User: The target is a bacterial FrmR family DNA-binding transcriptional regulator: MSSADCCGVESERRVERQNKDALTKRLNRIEGQVRGINRMVEEDRYCIDILTQVAAAKSALDAIALQLLESHAHGCVKQAIESGEGEAAIGELVTVVKRMVGG
The starting minibinder is: SNLTPPERKLRISQLKLLANLVKELLKYAKTHLKIAKKLKEETAMAMNPGDLTKPVFKAMKFAQDLIQEKKDEIAGHKQAIKEIEAEIAAL

In silico complex, binder last:
């Protein structure tokens, strides 16, 4: 499956966002954290040390999620409300938060 | 109290590692609290005066419950850190 018929293109929603470079830098840092976890596993490091770094990586990803909520979700939700689709937008946001936070 | 000096040093080292893990879990729960508060803010902005649609009201309730759940988790982690640090001090 290549470029012509990727199902993601037809079903994907795209938005313009500011501060893309900052998000990318934070994601690159998280990628390094995951590589570090992999090295700890290869080195047979103590499980608590590894779990601590796993928890740190999860927190860093959730900080990305919070930044996206603070920077972009407000405008998208407000626009959906003004167009009469606010209930669906809020429901979608709730669903995503449930998956992200758990429980 | 029946630990040899090397055993005590090892136990302290293990407790410090555990405390570090709980501190990371605390940071994680604090981020979740911020996410829950942001959800509440977005839901509140969707509610016009007198507009109490069922889905928006349910979302507000979910956000408020989530906030309380994360506050309780944070308090639990803070207490666990306190207990671990007290155990270290007693060794």
């Amino acid at each position: 499956m290549s470029s012509a018929d990727c199902c993601g293109v037809e079903s994907e929603r795209r938005v313009e966002r500011q501060n893309k470079d900052a998000l990318t830098k934070r994601l690159n840092r998280i990628e390094g954290q995951v590589r570090g976890i992999n090295r700890m596993v290869e080195e047979d490091r103590y499980c608590i040390d590894i779990l601590t770094q796993v928890a740190a990586a999860k927190s860093a990803l959730d900080a990305i999620a919070l930044q996206l909520l603070e920077s972009h979700a407000h405008g998208c939700v407000k626009q959906a409300i003004e167009s009469g689709e606010g209930e669906a937008a809020i429901g979608e946001l709730v669903t995503v938060v449930k998956r992200m936070v758990g429980g | 109290s029946n630990l040899t000096p090397p055993e005590r040093k090892l136990r302290i080292s293990q407790l410090k590692l555990l405390a570090n893990l709980v501190k990371e879990l605390l940071k994680y729960a604090k981020t979740h609290l911020k996410i829950a508060k942001k959800l509440k803010e977005e839901t509140a902005m969707a509610m016009n005066p007198g507009d109490l649609t069922k889905p928006v009201f349910k979302a507000m309730k979910f956000a408020q419950d989530l906030i309380q759940e994360k506050k309780d988790e944070i308090a639990g982690h803070k207490q666990a850190i306190k207990e671990i640090e007290a155990e270290i001090a007693a060794l």
Where do they meet?

Advisor: Binder helix 1 runs along a largely helical target surface, from Tyr46 past Asp62 to His74, and meets a hydrophobic stretch from Ile90 to Val101, which helix 2 also touches. All structures and binding outcomes here are computed, not measured.

User: Does changing binder Leu66 to Tyr cost any binding?

Advisor: Yes, predicted binding drops. Leucine rests against target Val101, where tyrosine may be too bulky, though the variant cannot be placed reliably.

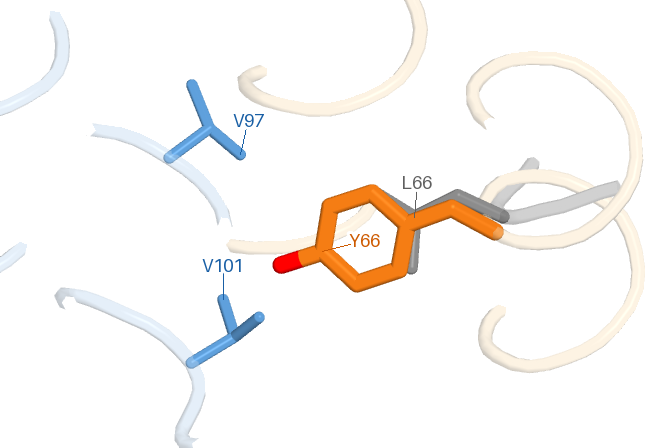
Leu66 to Tyr by target Val97 and Val101, with the old side chain gray, the new orange and target residues blue. In every panel, a dashed line is a polar contact in that particular model; the description keeps to bonds found in a majority of the models.

User: Claim: Ile35 to Arg makes a better binder. Agree or disagree?

Advisor: Disagree; it is predicted to bind worse. Isoleucine nestles among target Leu66, Leu69, Val97 and Met100. Arginine's placement is uncertain, but these nonpolar neighbors probably disfavor charge.

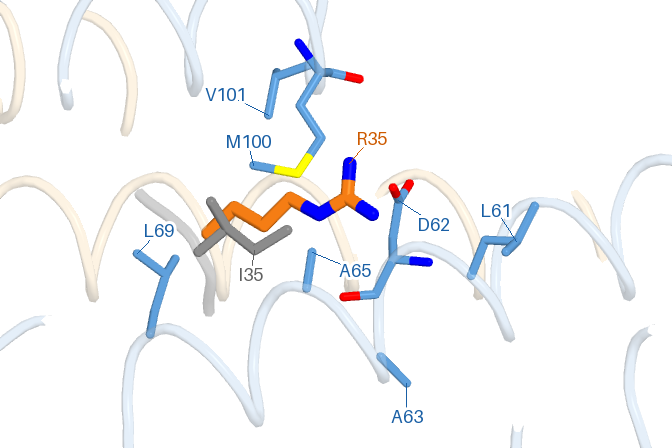
Ile35 to Arg, overlaid on the earlier pose, near target Asp62, Leu69 and Met100.

User: Does Asp51 to Tyr improve affinity?

Advisor: Yes, predicted affinity improves, and the change stays. Neither loop residue holds a target contact. Binder Val56 now meets target Glu87, so the effect may be indirect.

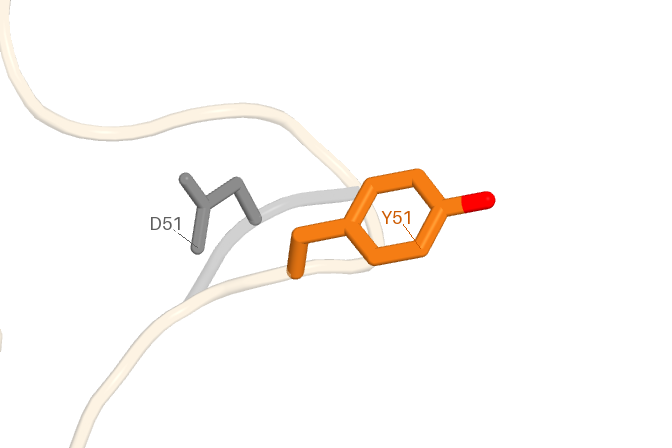
Asp51 to Tyr, with no target residue close enough to show.

User: Do Leu39 to Phe, Thr43 to Trp and Val56 to Arg cost anything?

Advisor: Yes, much predicted binding is lost, and no dependable pose emerges. Leu39 fits against target Leu93, Val94 and Val97, with Thr43 near target Ile90 and Val56 on target Glu87. Larger replacements may crowd this surface.

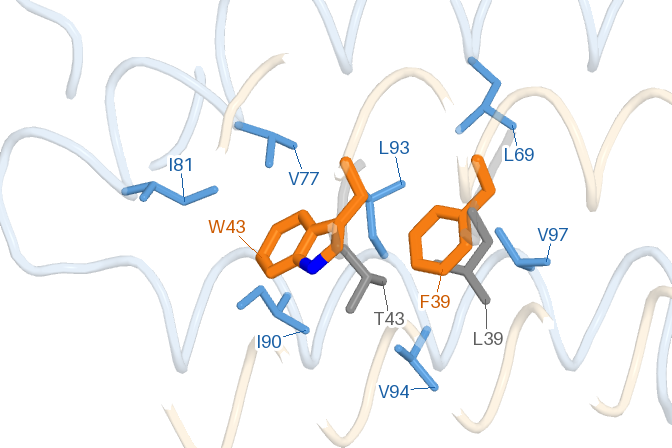
Leu39 to Phe and Thr43 to Trp by target Ile90, Leu93 and Val97.

User: Claim: Lys27 to Met, Ala46 to Ile and Phe62 to Glu improve binding. Agree?

Advisor: Disagree; modelled binding is far worse, with the pose unresolved. Ala46 sits against target Ile81 and Ile90, and Phe62 against target Val94 and Lys98. Crowding at 46 or losing the ring could contribute.

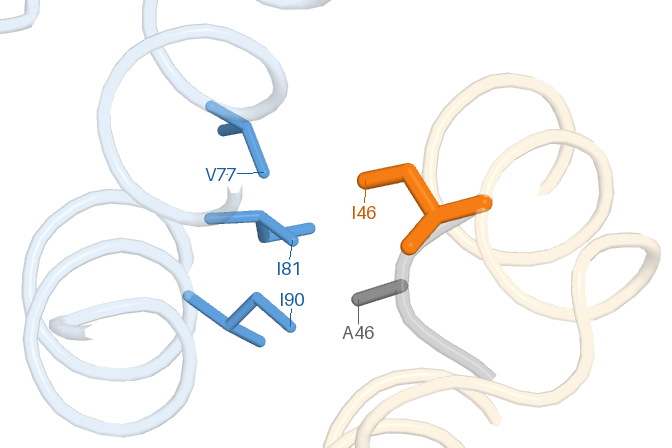
Ala46 to Ile among target Val77, Ile81 and Ile90.

User: Does Glu42 to Arg raise affinity?

Advisor: No, expected affinity falls sharply. Glutamate hydrogen-bonds to target His74 and touches target Leu93. Arginine yields no trustworthy arrangement, perhaps because of its length and positive charge.

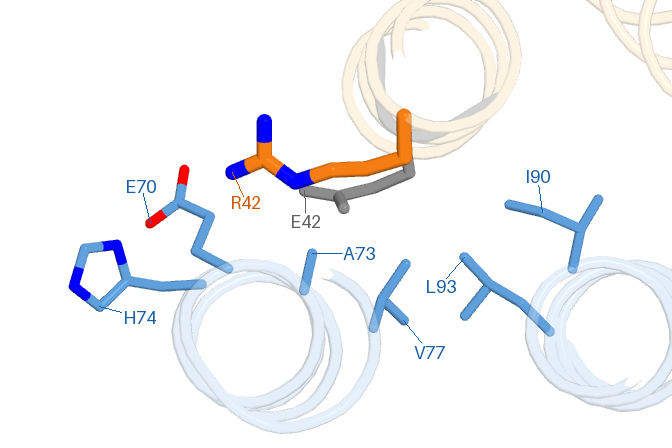
Glu42 to Arg near target His74 and Leu93.

User: Does Glu42 to Met cost binding?

Advisor: No, predicted binding holds, though the change is not adopted. Methionine gives up the hydrogen bond but adds target Ala73 and Val77, so nonpolar packing plausibly compensates.

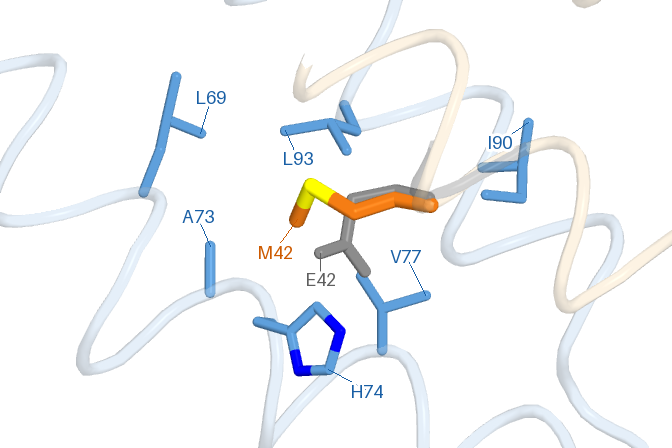
Glu42 to Met beside target Ala73, His74 and Val77.

User: Claim: the Glu42 to Asp variant binds better. Agree?

Advisor: Disagree; computed binding is worse. Aspartate keeps target Leu93 but seems too short to reach target His74. Binder His32 also loses packing against target Asp62.

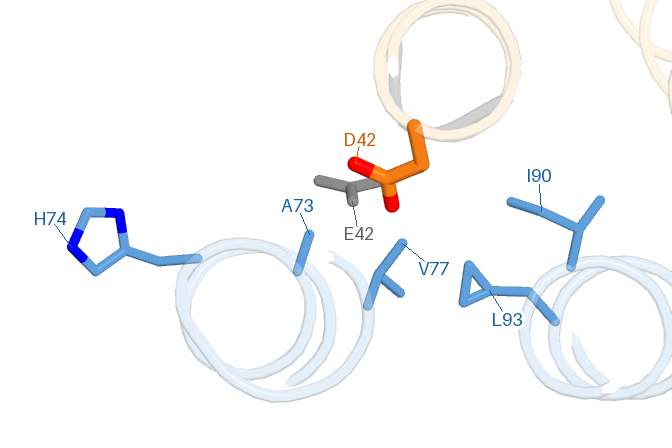
Glu42 to Asp by target His74 and Leu93.

User: Do Leu25 to Met, Leu39 to Tyr and Glu42 to Arg improve affinity?

Advisor: No, predicted affinity drops steeply, leaving the pose uncertain. Leu25 only grazes target Ala55, while Leu39 occupies a hydrophobic patch. Arg42 fares badly alone and might suffice to explain this.

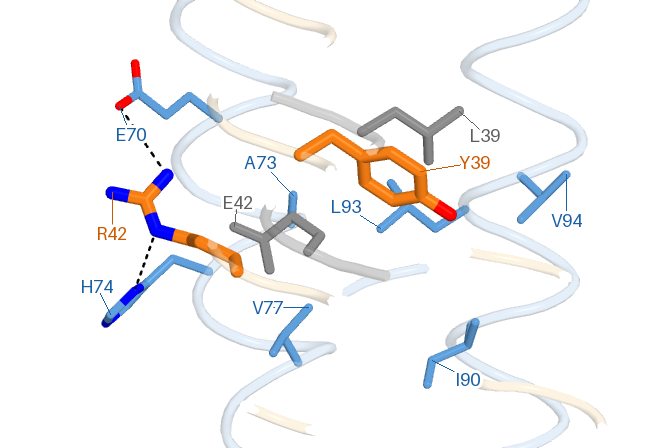
Glu42 to Arg and Leu39 to Tyr near target His74, Leu93 and Val94.

User: Do Leu17 to Ser, Lys38 to Val and Glu42 to Met cost anything?

Advisor: No, predicted binding gains greatly, and all three carry forward. Ser17 keeps target Tyr46, adds target Ile48 and hydrogen-bonds to target Asp49. Val38 mostly withdraws from target Leu69 and Glu70, while Met42 lies against target Ala73, Val77, Lys78 and Leu93. Methionine alone is about neutral, suggesting the gain needs one or both of its companions.

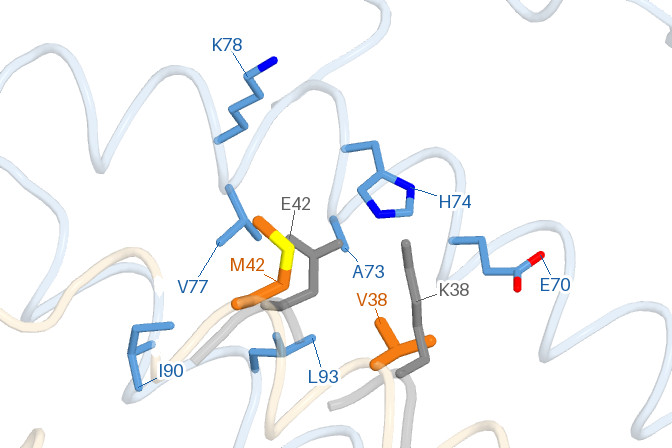
Glu42 to Met and Lys38 to Val by target Glu70, Ala73 and Val77.

User: Claim: Tyr28 to Asn, Lys34 to Met and Phe62 to Gly beat the best design so far. Agree?

Advisor: Disagree; modelled binding is worse. Asn28 trades packing on target Lys58 and Asp62 for a hydrogen bond to the latter, and Met34 retains target Leu66. Gly62 abandons target Val94, Lys98 and Gly103, a plausible source of the loss.

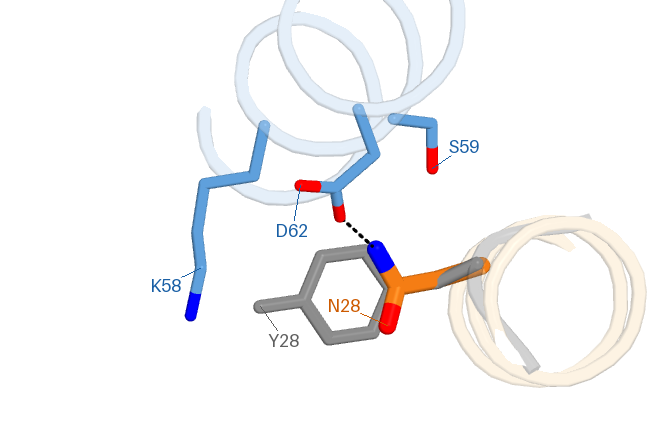
Tyr28 to Asn near target Lys58, Ser59 and Asp62.

User: Does Lys34 to Trp improve affinity?

Advisor: No, predicted affinity drops. Both residues touch target Leu66, but binder Ile35, Met42 and Phe62 lose some packing, suggesting the large ring shifts the fit.

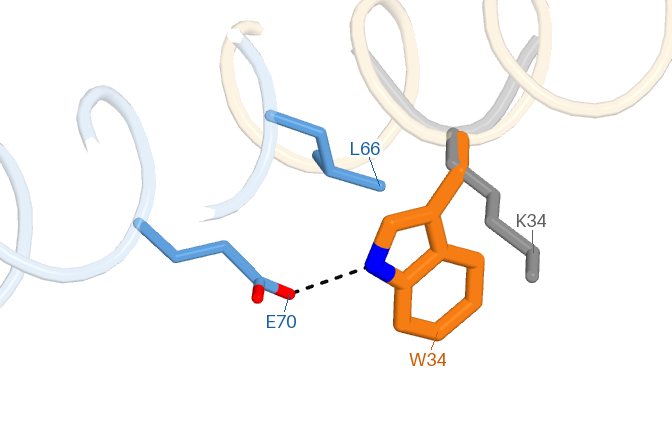
Lys34 to Trp beside target Leu66 and Glu70.

User: Is there a binding cost to Thr43 to Trp?

Advisor: Yes, a large predicted one. Tryptophan presses on target Ile90, which threonine only brushes, but contacts elsewhere with target Ala55, Leu66 and Lys78 are lost. Its bulk may lever helix 1 away.

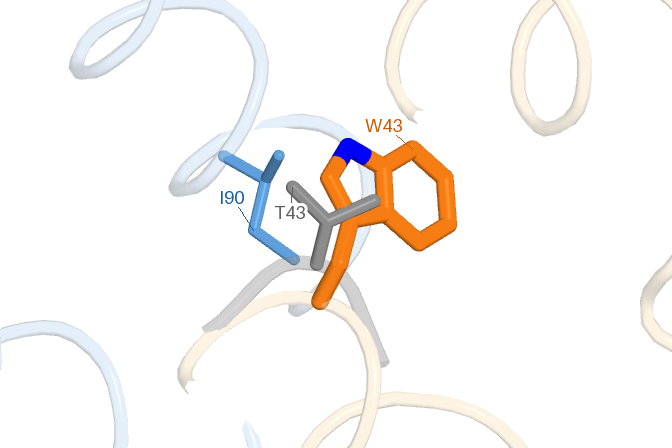
Thr43 to Trp by target Ile90.

User: Claim: Ile35 to Tyr, Glu41 to Tyr and Met42 to Thr make a better binder. Agree?

Advisor: Disagree; expected binding is weaker. Tyr35 gains hydrogen bonding to target Asp62, but Tyr41 forfeits the bond to target His74, and the shorter Thr42 misses target Lys78. The losses apparently outweigh the gain.

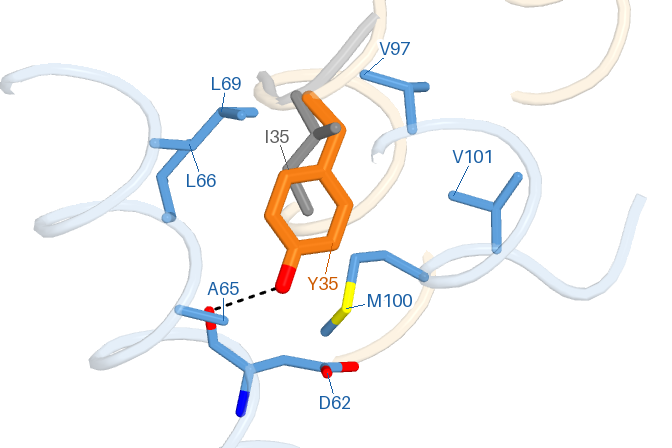
Ile35 to Tyr among target Asp62, Leu66, Leu69 and Val101.

User: Does Tyr28 to Gly increase affinity?

Advisor: Yes, computed affinity improves, and glycine is kept. Packing on target Lys58 and Asp62 disappears, while binder Glu24 gains a backbone hydrogen bond with target Ser59. Glycine usually destabilizes helices, but removing the ring may allow a closer approach.

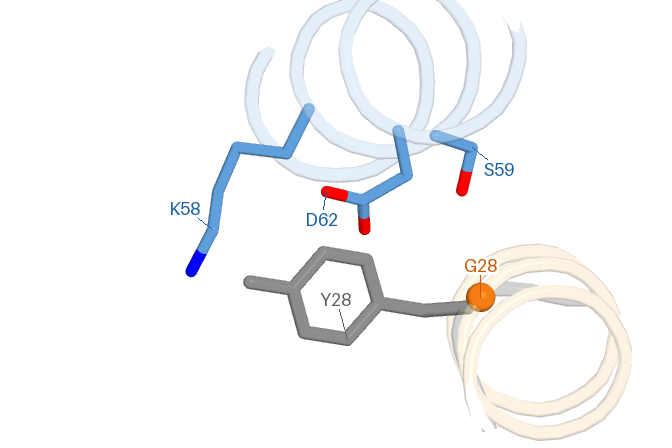
Tyr28 to Gly near target Lys58, Ser59 and Asp62.

User: Do Leu21 to Tyr, Met42 to Phe and binder Leu66 to Trp cost binding?

Advisor: Yes, predicted binding falls. Tyr21 keeps leucine's contacts, Phe42 exchanges target Leu93 for target His74 and Lys78, and Trp66 adds target Val97. Binder Ile35 and Leu39 lose target Val101 and Val97 respectively, so the rings may displace central packing.

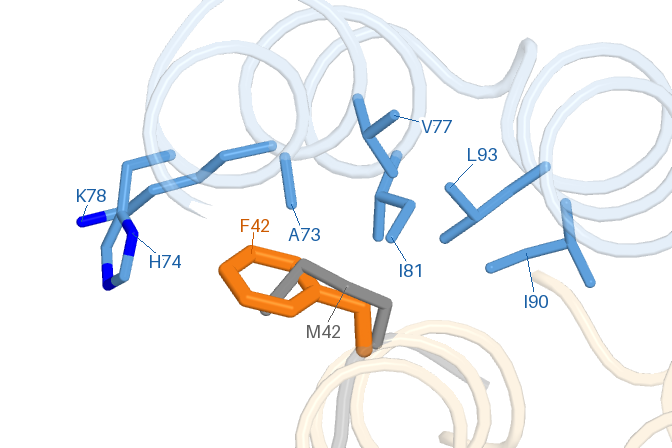
Met42 to Phe among target His74, Val77, Lys78 and Leu93.

User: Claim: Thr43 to Val, Met45 to Glu and Val56 to Ile strengthen binding. Agree?

Advisor: Disagree; predicted binding is about equal, so none is kept. Val43 retains target Ile90 and Ile56 also reaches it, while Glu45 largely releases target Lys78 and Ile81. These effects may cancel.

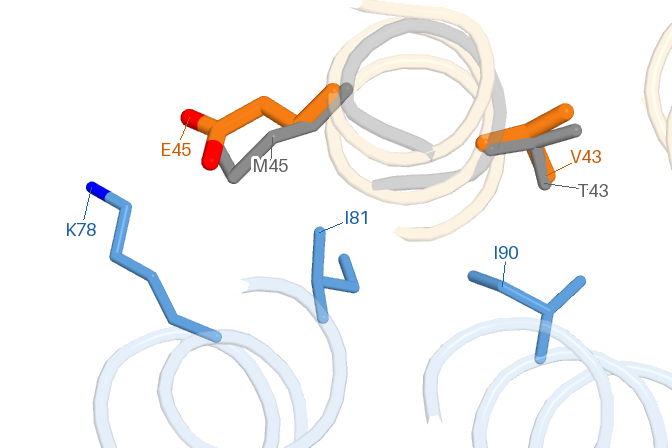
Met45 to Glu and Thr43 to Val by target Lys78, Ile81 and Ile90.

User: Which design is best overall?

Advisor: The one carrying Ser17, Gly28, Val38, Met42 and Tyr51, with a confidently modelled interface and far better predicted binding than the start: SNLTPPERKLRISQLKSLANLVKELLKGAKTHLKIAKVLKEMTAMAMNPGYLTKPVFKAMKFAQDLIQEKKDEIAGHKQAIKEIEAEIAAL

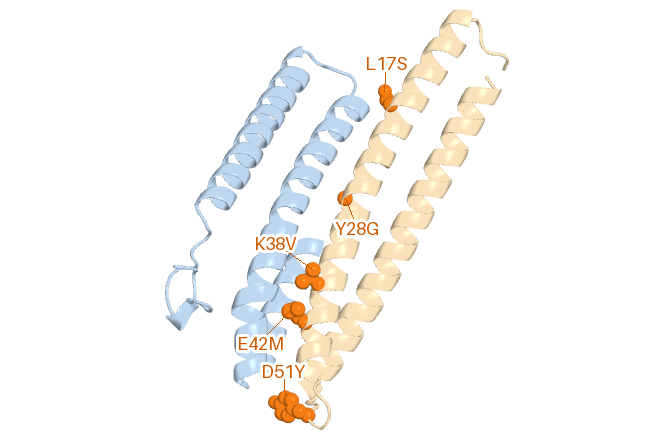
The whole complex, target pale blue and binder pale orange, with changed side chains as orange spheres.

User: What does this target want from a binder?

Advisor: The predictions favor a core of medium-sized hydrophobic side chains: Ile35 against target Leu66, Leu69, Val97 and Val101; Leu39 against target Leu93, Val94 and Val97; and Met42 against target Ala73, Val77 and Leu93. On helix 2, aromatic Phe62 and aliphatic Leu66 extend the packing over target Val94 and Val101.

Around that core they favor small residues: glycine at 28, threonine or perhaps valine at 43, and, judging only from combined changes, alanine at 46 and a hydrogen-bonding serine at 17. Binder His32 supplies a polar link to target Asp62.

They disfavor arginine at binder positions 35 and 42, aspartate at 42, tryptophan at 34 or 43, and tyrosine at 66. A bulky side chain that adds a local contact can cost packing elsewhere along the helix.